# A nanobody against endoribonuclease YbeY

YbeY is a bacterial endoribonuclease involved in ribosomal RNA maturation. The site considered here spans a helical face, neighboring strands and an adjoining loop.

Target sequence: MITINVEQSVLKDEQKLPKDLIMHVQEAVNGTVPMKKDGVIEVAFVSEAHIQRLNRTHRGKDTITDVLSFEYPDQKDIIGDVAICYNQAKRQAQEGILKEVVDLLVHGILHVLGYDHEKSGQDKLMFSLQDKIVDLLL

Starting nanobody: QVQLQESGGGLVQAGGSLRLSCAASGSDFSDDDMGWYRQAPGKQREFVAISEPRSTDYAGSVKGRFTISRDNAKNTVYLQMNSLEPEDTAVYYCNVIIGHYKYWGQGTQVTVSA

A model of the two together, with the target as the first chain:
Amino acid sequence: MITINVEQSVLKDEQKLPKDLIMHVQEAVNGTVPMKKDGVIEVAFVSEAHIQRLNRTHRGKDTITDVLSFEYPDQKDIIGDVAICYNQAKRQAQEGILKEVVDLLVHGILHVLGYDHEKSGQDKLMFSLQDKIVDLLL
Amino acid sequence: QVQLQESGGGLVQAGGSLRLSCAASGSDFSDDDMGWYRQAPGKQREFVAISEPRSTDYAGSVKGRFTISRDNAKNTVYLQMNSLEPEDTAVYYCNVIIGHYKYWGQGTQVTVSA
Repeated sequence: MITINVEQSVLKDEQKLPKDLIMHVQEAVNGTVPMKKDGVIEVAFVSEAHIQRLNRTHRGKDTITDVLSFEYPDQKDIIGDVAICYNQAKRQAQEGILKEVVDLLVHGILHVLGYDHEKSGQDKLMFSLQDKIVDLLL
Repeated sequence: QVQLQESGGGLVQAGGSLRLSCAASGSDFSDDDMGWYRQAPGKQREFVAISEPRSTDYAGSVKGRFTISRDNAKNTVYLQMNSLEPEDTAVYYCNVIIGHYKYWGQGTQVTVSA
């Protein structure tokens, strides 16, 4: 079972995810993903400059991206983190910013849980889980 | 096994300075990012500084006061902290980022008294 802690104090109040929605995301992930991990996933919204630096360091790309995830392989309580760039999500949103942020959040959580759409045979599983979870929230 | 050990923490008066060290072992980290984060009681761990192979970056709250540096021959990263304020009081953690993994040290306490 996972717990999702979202740090969003850097966002304006109207941009923040409602606490009940965060709870529903957590419940949907725990109810949908066949998981072997227990722990906390820390989520933070970060500036464009911050996520660009993380993307350069992590992926070898010096661009702004929407979401990055990191696993903590030898930690007991916190098992990973997710960084989301709100401004990039806003630019790319097609069905509203709230849905886009939720999609990125679920995507990032699945990466922390060890799913990787770039590995052969895992892309369909990860996107299927992502779609199933998001459907529970709509 | 990647292992990180921080040292150099302690008690210091406001306006003072400390230098933190983080010795890393288990690999050659010359091409990896090493950084410093901190966690005050009841708060999430927050970014302080990062040393990439060819560049550095800092949180806005420490820019101009803190300097990160590294010695690749020793697999060691340093944090020089000047003009310390009580708000800098936290446990300071070193990390290294390898791909999509972050590895963390055990932390060193920094306490800044008024």

Residues are numbered sequentially along each chain, not by an antibody scheme. All structures and binding changes described here are computed predictions rather than measurements.

The target's helical face presents R53, R56, T57 and H58, which the nanobody meets mainly through CDR1 and CDR2. Its CDR3 runs alongside the target's strand residues F70 and E71 and on toward loop residues Y72 and P73. Each round mutates the parent sequence, the best design so far, and is judged against it.

## Round 1: K102Y

With K102Y in CDR3, the nanobody is expected to be a weaker binder. The lysine lies against target F70 and Y72, forms a salt bridge with target D81, and shares a backbone hydrogen bond with target E71. Tyrosine could suit aromatic neighbors, but it offers D81 no positive charge, a likely reason for the setback. The variant cannot be placed reliably, and the parent sequence stays.

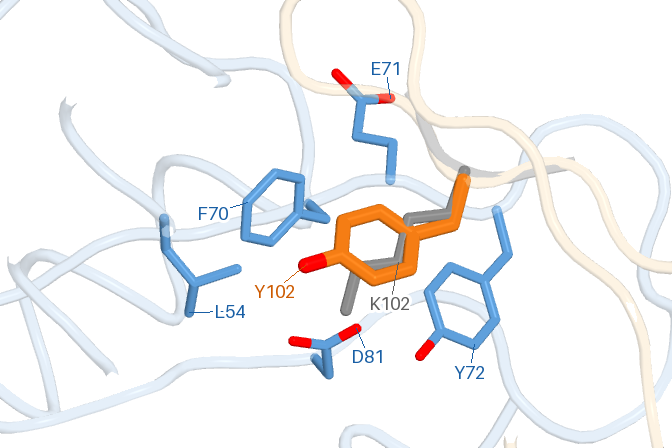
K102Y laid onto the earlier pose near target F70, Y72 and D81, with the old side chain gray, the new one orange and target residues blue. Only one of the repeated predictions is pictured each time, with dashes for its possible hydrogen bonds; the discussion ignores those that don't recur across predictions.

## Round 2: S55G

The CDR2 mutation S55G gives what is expected to be a stronger binder. Neither serine nor glycine holds a steady contact with the target, so contacts do not explain the gain. Glycine permits backbone angles that other residues resist and may help the loop settle. S55G enters the parent sequence.

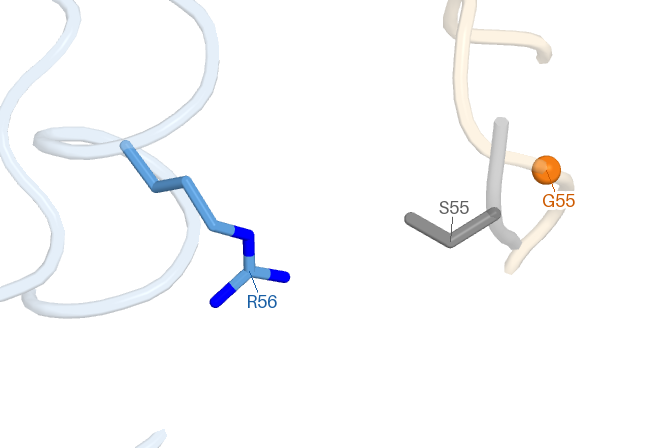
S55G with target R56.

## Round 3: Y103G

Y103G, in CDR3, is expected to make a much weaker binder. The tyrosine rests against target P73 and D74, and aromatic rings pair well with the flat face of proline. Glycine removes that surface and probably loosens the backbone too. No dependable binding arrangement emerges, and Y103 is retained.

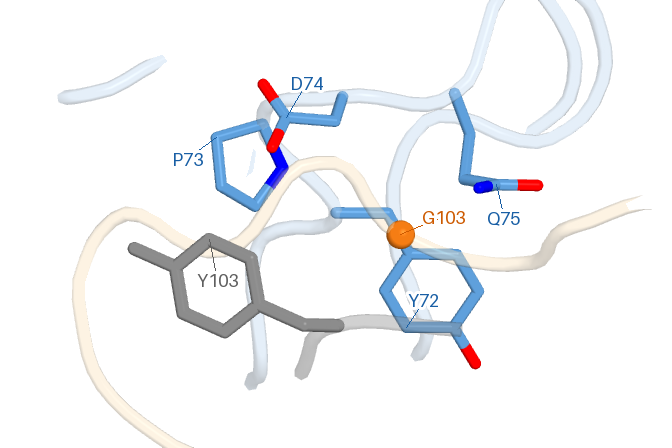
Y103G laid onto the earlier pose, with target Y72, P73, D74 and Q75.

## Round 4: H100I

After H100I in CDR3, a much weaker binder is expected. The histidine's backbone hydrogen-bonds to the backbone of target E71, while the isoleucine variant has no well-defined position. Isoleucine could in principle make the same bond, so the fault may lie in putting a branched, nonpolar side chain in polar surroundings. The mutation is dropped.

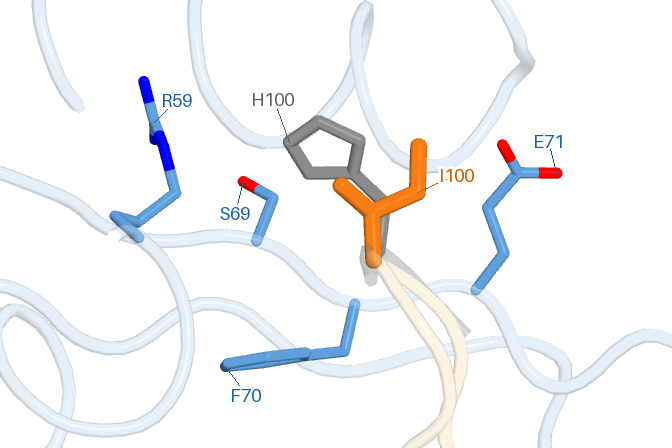
H100I laid onto the earlier pose, with target R59, S69, F70 and E71.

## Round 5: D33Y and Y101R

Combining D33Y in CDR1 with Y101R in CDR3 is expected to yield a weaker binder. In the parent sequence, D33 hydrogen-bonds to target T57 and H58, and Y101 lies across target E71 and P73. One mutation adds bulk beside the helix, and the other trades a flat ring for a flexible cation. The new contacts are uncertain and the two effects cannot be separated. Neither mutation is kept.

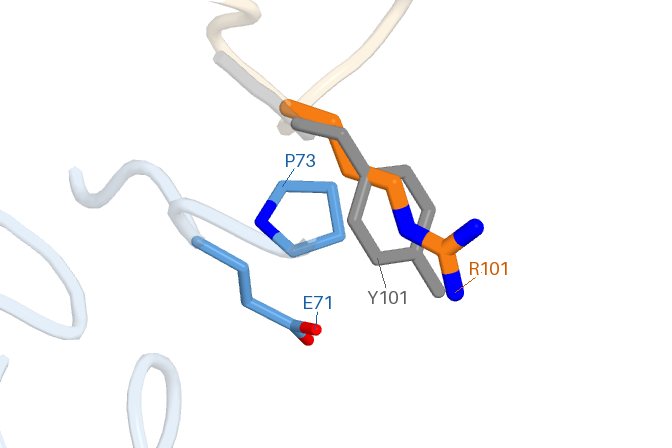
Y101R with target E71 and P73.

## Round 6: R54T and Y103R

The variant carrying R54T in CDR2 and Y103R in CDR3 is expected to be a far weaker binder. The nanobody's R54 touches target R56 despite their like charges. Threonine would remove that repulsion but probably the contact too, while arginine at 103 gives up the ring against target P73. With no reliable placement, the blame stays shared, although round 3 makes the loss of Y103 a plausible cause. Both are discarded.

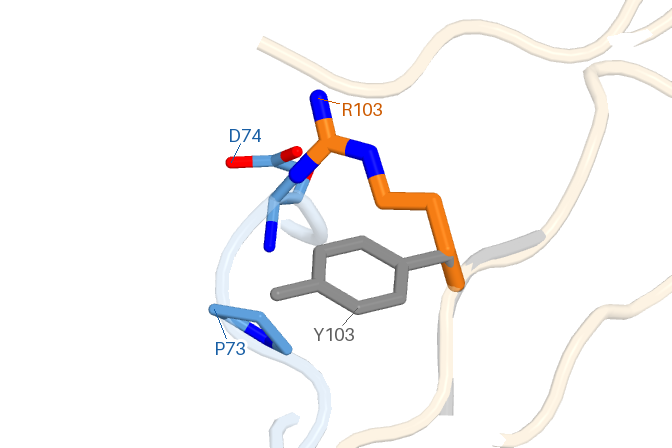
Y103R laid onto the earlier pose, with target P73 and D74.

## Round 7: G99Y

G99Y in CDR3 is expected to leave a much weaker binder. The glycine only grazes target H58 and F70, and the tyrosine variant finds no convincing fit. So slight a contact hardly explains the loss; the loop may need a backbone conformation that glycine adopts most easily. G99 remains.

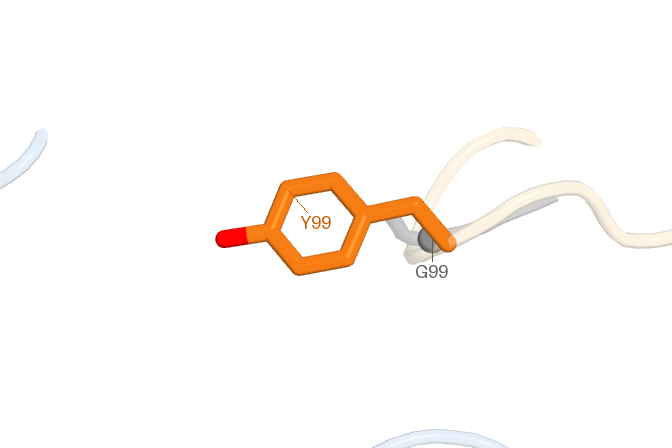
G99Y laid onto the earlier pose, with no target residue close enough to draw.

## Round 8: K102Y

Repeated on the parent sequence that contains G55, K102Y is expected to produce a far weaker binder. The lysine still lies along target F70 and Y72 and pairs with D81, and the tyrosine variant again lacks a trustworthy placement. The position appears to need both a hydrocarbon stem and a charged tip, so K102 stays.

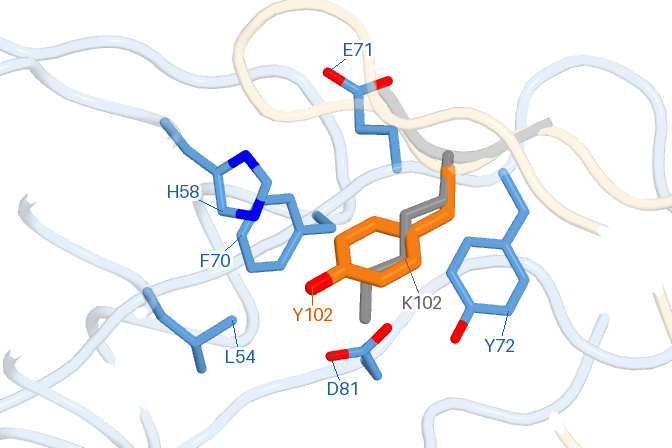
K102Y laid onto the earlier pose, with target residues including F70, E71, Y72 and D81.

## Round 9: H100K

With H100K in CDR3, the design is expected to be a stronger binder. Lysine preserves the backbone pairing with target E71, adds a salt bridge to the same residue, and hydrogen-bonds through its backbone to target H58. Holding E71 by both main chain and side chain probably accounts for much of the gain.

Elsewhere, the nanobody's R54 gains a salt bridge with target D62 and its I97 reaches target T57, while its E52 and Y103 lose contact with target T57 and D74, respectively. H100K is carried forward.

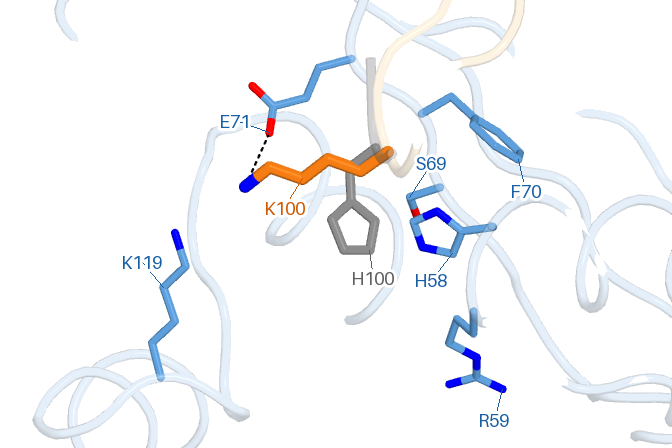
H100K with target residues including H58, F70 and E71.

## Round 10: K100S

K100S, at the same position, is expected to give a weaker binder. Serine keeps the backbone pairing with target E71 but loses the salt bridge and the bond to target H58. Other contacts lapse too, including hydrogen bonds from the nanobody's D33 to target T57 and from its Q44 to the backbone of target N5. Polarity alone seems a poor substitute for lysine's reach and charge, and K100 is retained.

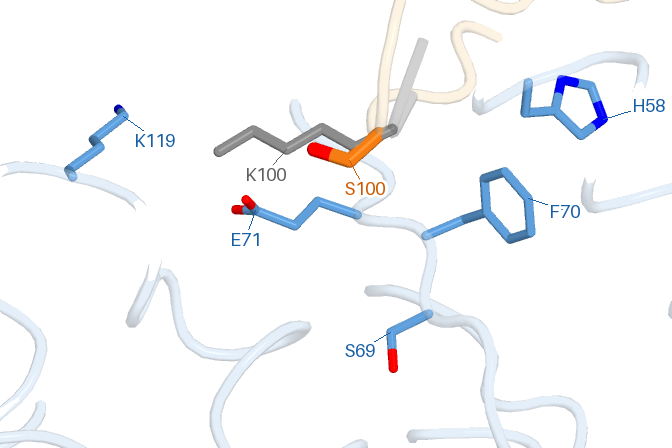
K100S with target residues including H58, F70 and E71.

## Round 11: E52Q

The CDR2 mutation E52Q is expected to leave binding about the same. Glutamate touches target R53 and forms a salt bridge with target R56, whereas neutral glutamine only brushes these residues and T57. The bridge from the nanobody's R54 to target D62 also disappears. These ion pairs apparently contribute little, perhaps because water competes for them. The parent sequence keeps E52.

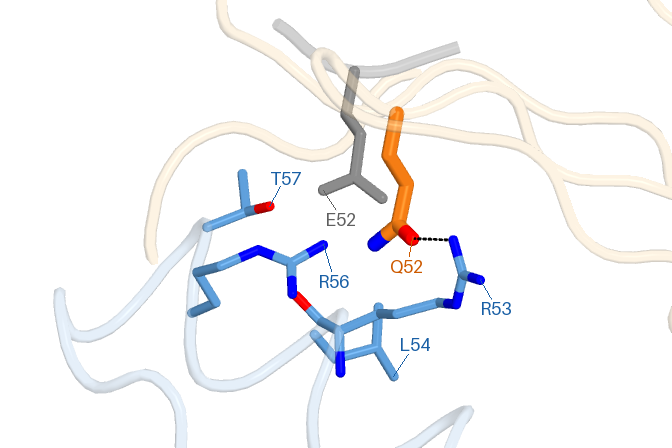
E52Q with target R53, L54, R56 and T57.

## Round 12: D33K and Y101F

A far weaker binder is expected from D33K in CDR1 together with Y101F in CDR3. D33K replaces a hydrogen-bond partner of target T57 with a positive charge near an arginine-rich helix. Y101F keeps the ring that meets target E71 and P73 but removes its hydroxyl. The charge reversal is chemically more drastic, yet neither effect is isolated and the variant's placement is unresolved. Neither is adopted.

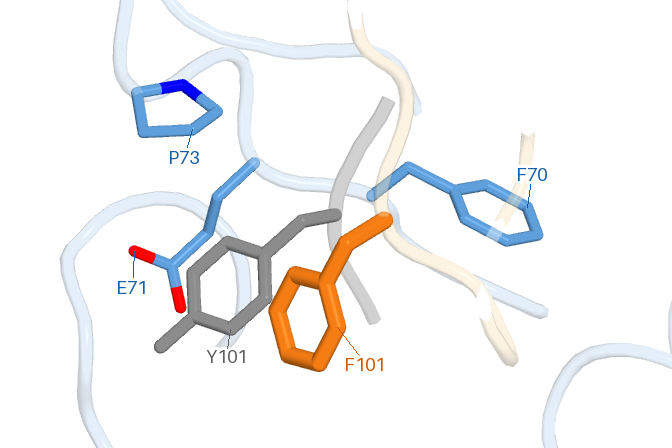
Y101F laid onto the earlier pose, with target F70, E71 and P73.

## Round 13: Y101D

On its own, Y101D is expected to make a much weaker binder. It removes the ring lying over target E71 and P73 and would bring a negative charge near the glutamate. The variant has no dependable position, but lost surface and repulsion are both reasonable explanations. Y101 stays.

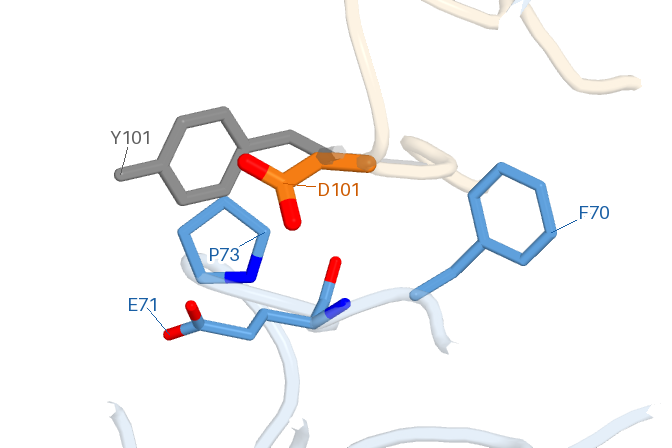
Y101D laid onto the earlier pose, with target F70, E71 and P73.

## Round 14: D33A and I50D

D33A in CDR1 and I50D in CDR2 together are expected to give a stronger binder. Alanine gives up the hydrogen bond to target T57 and only skims it, while aspartate at 50 touches target R53 less than isoleucine does. The nanobody's Y103 regains contact with target D74, and its G99 loses a backbone hydrogen bond to target H58.

These contacts do not readily explain the gain. Moving a negative charge toward target R53 may help, although no salt bridge appears there. Neither mutation can be credited alone, and both join the parent sequence.

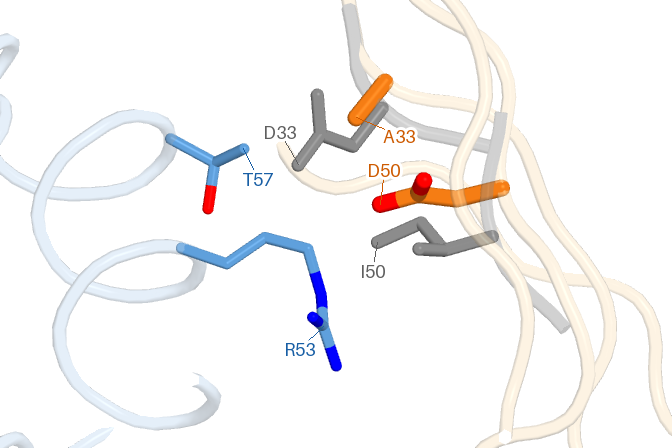
D33A and I50D with target R53 and T57.

## Round 15: K100Y

With K100Y in CDR3, a much weaker binder is expected. The backbone pairing with target E71 survives, but the salt bridge and the contact with target H58 do not. As with serine, the main chain seems unable to compensate for the missing charge, and the large ring adds no contact of its own. K100 remains.

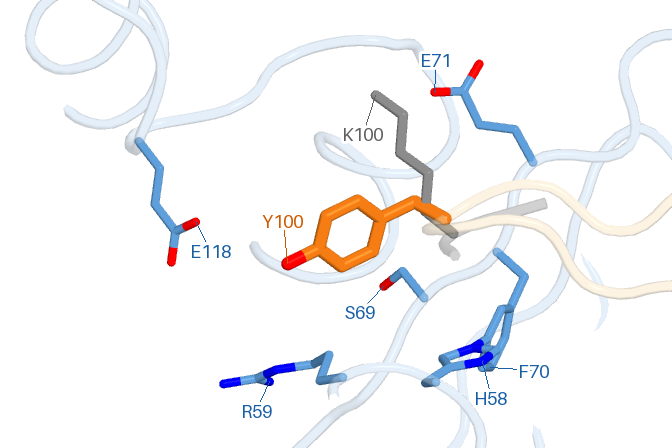
K100Y with target residues including H58, F70 and E71.

## Round 16: F29I and E52N

Pairing F29I in CDR1 with E52N in CDR2 is expected to produce a weaker binder. Position 29 has no steady target contact before or after. Asparagine at 52 trades the salt bridge with target R56 for contact with target T57. The nanobody's K100 settles against target E71, but its R54 leaves target R56 and its Q44 loses the hydrogen bond to target N5.

Since E52Q is tolerated, the lost charge is unlikely to be the whole explanation. The shorter side chain, or altered internal packing at 29, may matter. Both mutations are dropped.

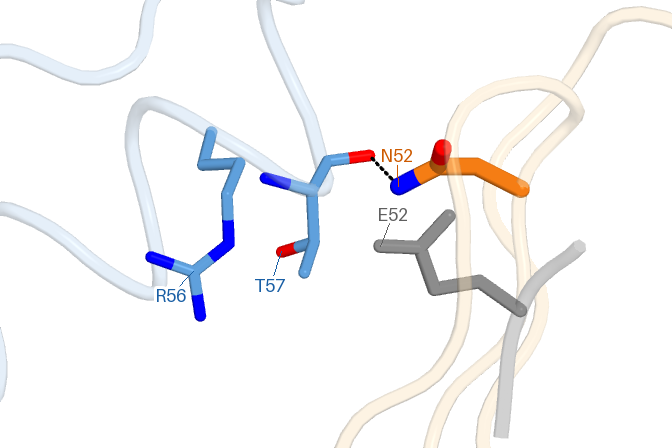
E52N with target R56 and T57.

## The resulting design

The best design, from round 14, carries D33A, I50D, S55G and H100K. It is expected to be a far stronger binder than the starting nanobody, although its predicted interface is only moderately confident.

Final nanobody: QVQLQESGGGLVQAGGSLRLSCAASGSDFSDDAMGWYRQAPGKQREFVADSEPRGTDYAGSVKGRFTISRDNAKNTVYLQMNSLEPEDTAVYYCNVIIGKYKYWGQGTQVTVSA

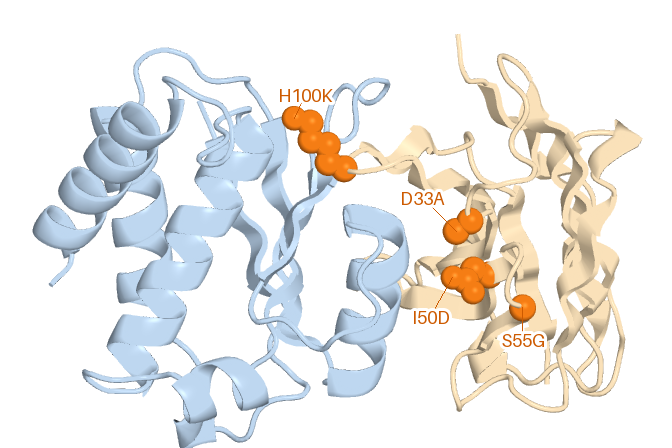
The final complex, with the target pale blue, the binder pale orange and side chains that differ from the start shown as orange spheres.

## What this target asks of a binder

The predictions favor a CDR3 that pairs its backbone with target E71 and supplies lysines at 100 and 102, forming salt bridges with target E71 and D81. Tyrosines at 101 and 103 cover target P73, and glycine is preferred at 99. Around this core, the nanobody's I97 meets target F70, W104 meets target Y72 and Q75, and Q44 meets target N5, E7 and E42, though none of the three is mutated here.

Facing the target's helix, the nanobody appears more tolerant. The predictions favor glycine at 55 and alanine at 33 combined with aspartate at 50, and they accept glutamate or glutamine at 52. They argue against tyrosine at 99 or 102, an uncharged replacement for the lysine at 100, an acid at 101, and removing the ring at 103.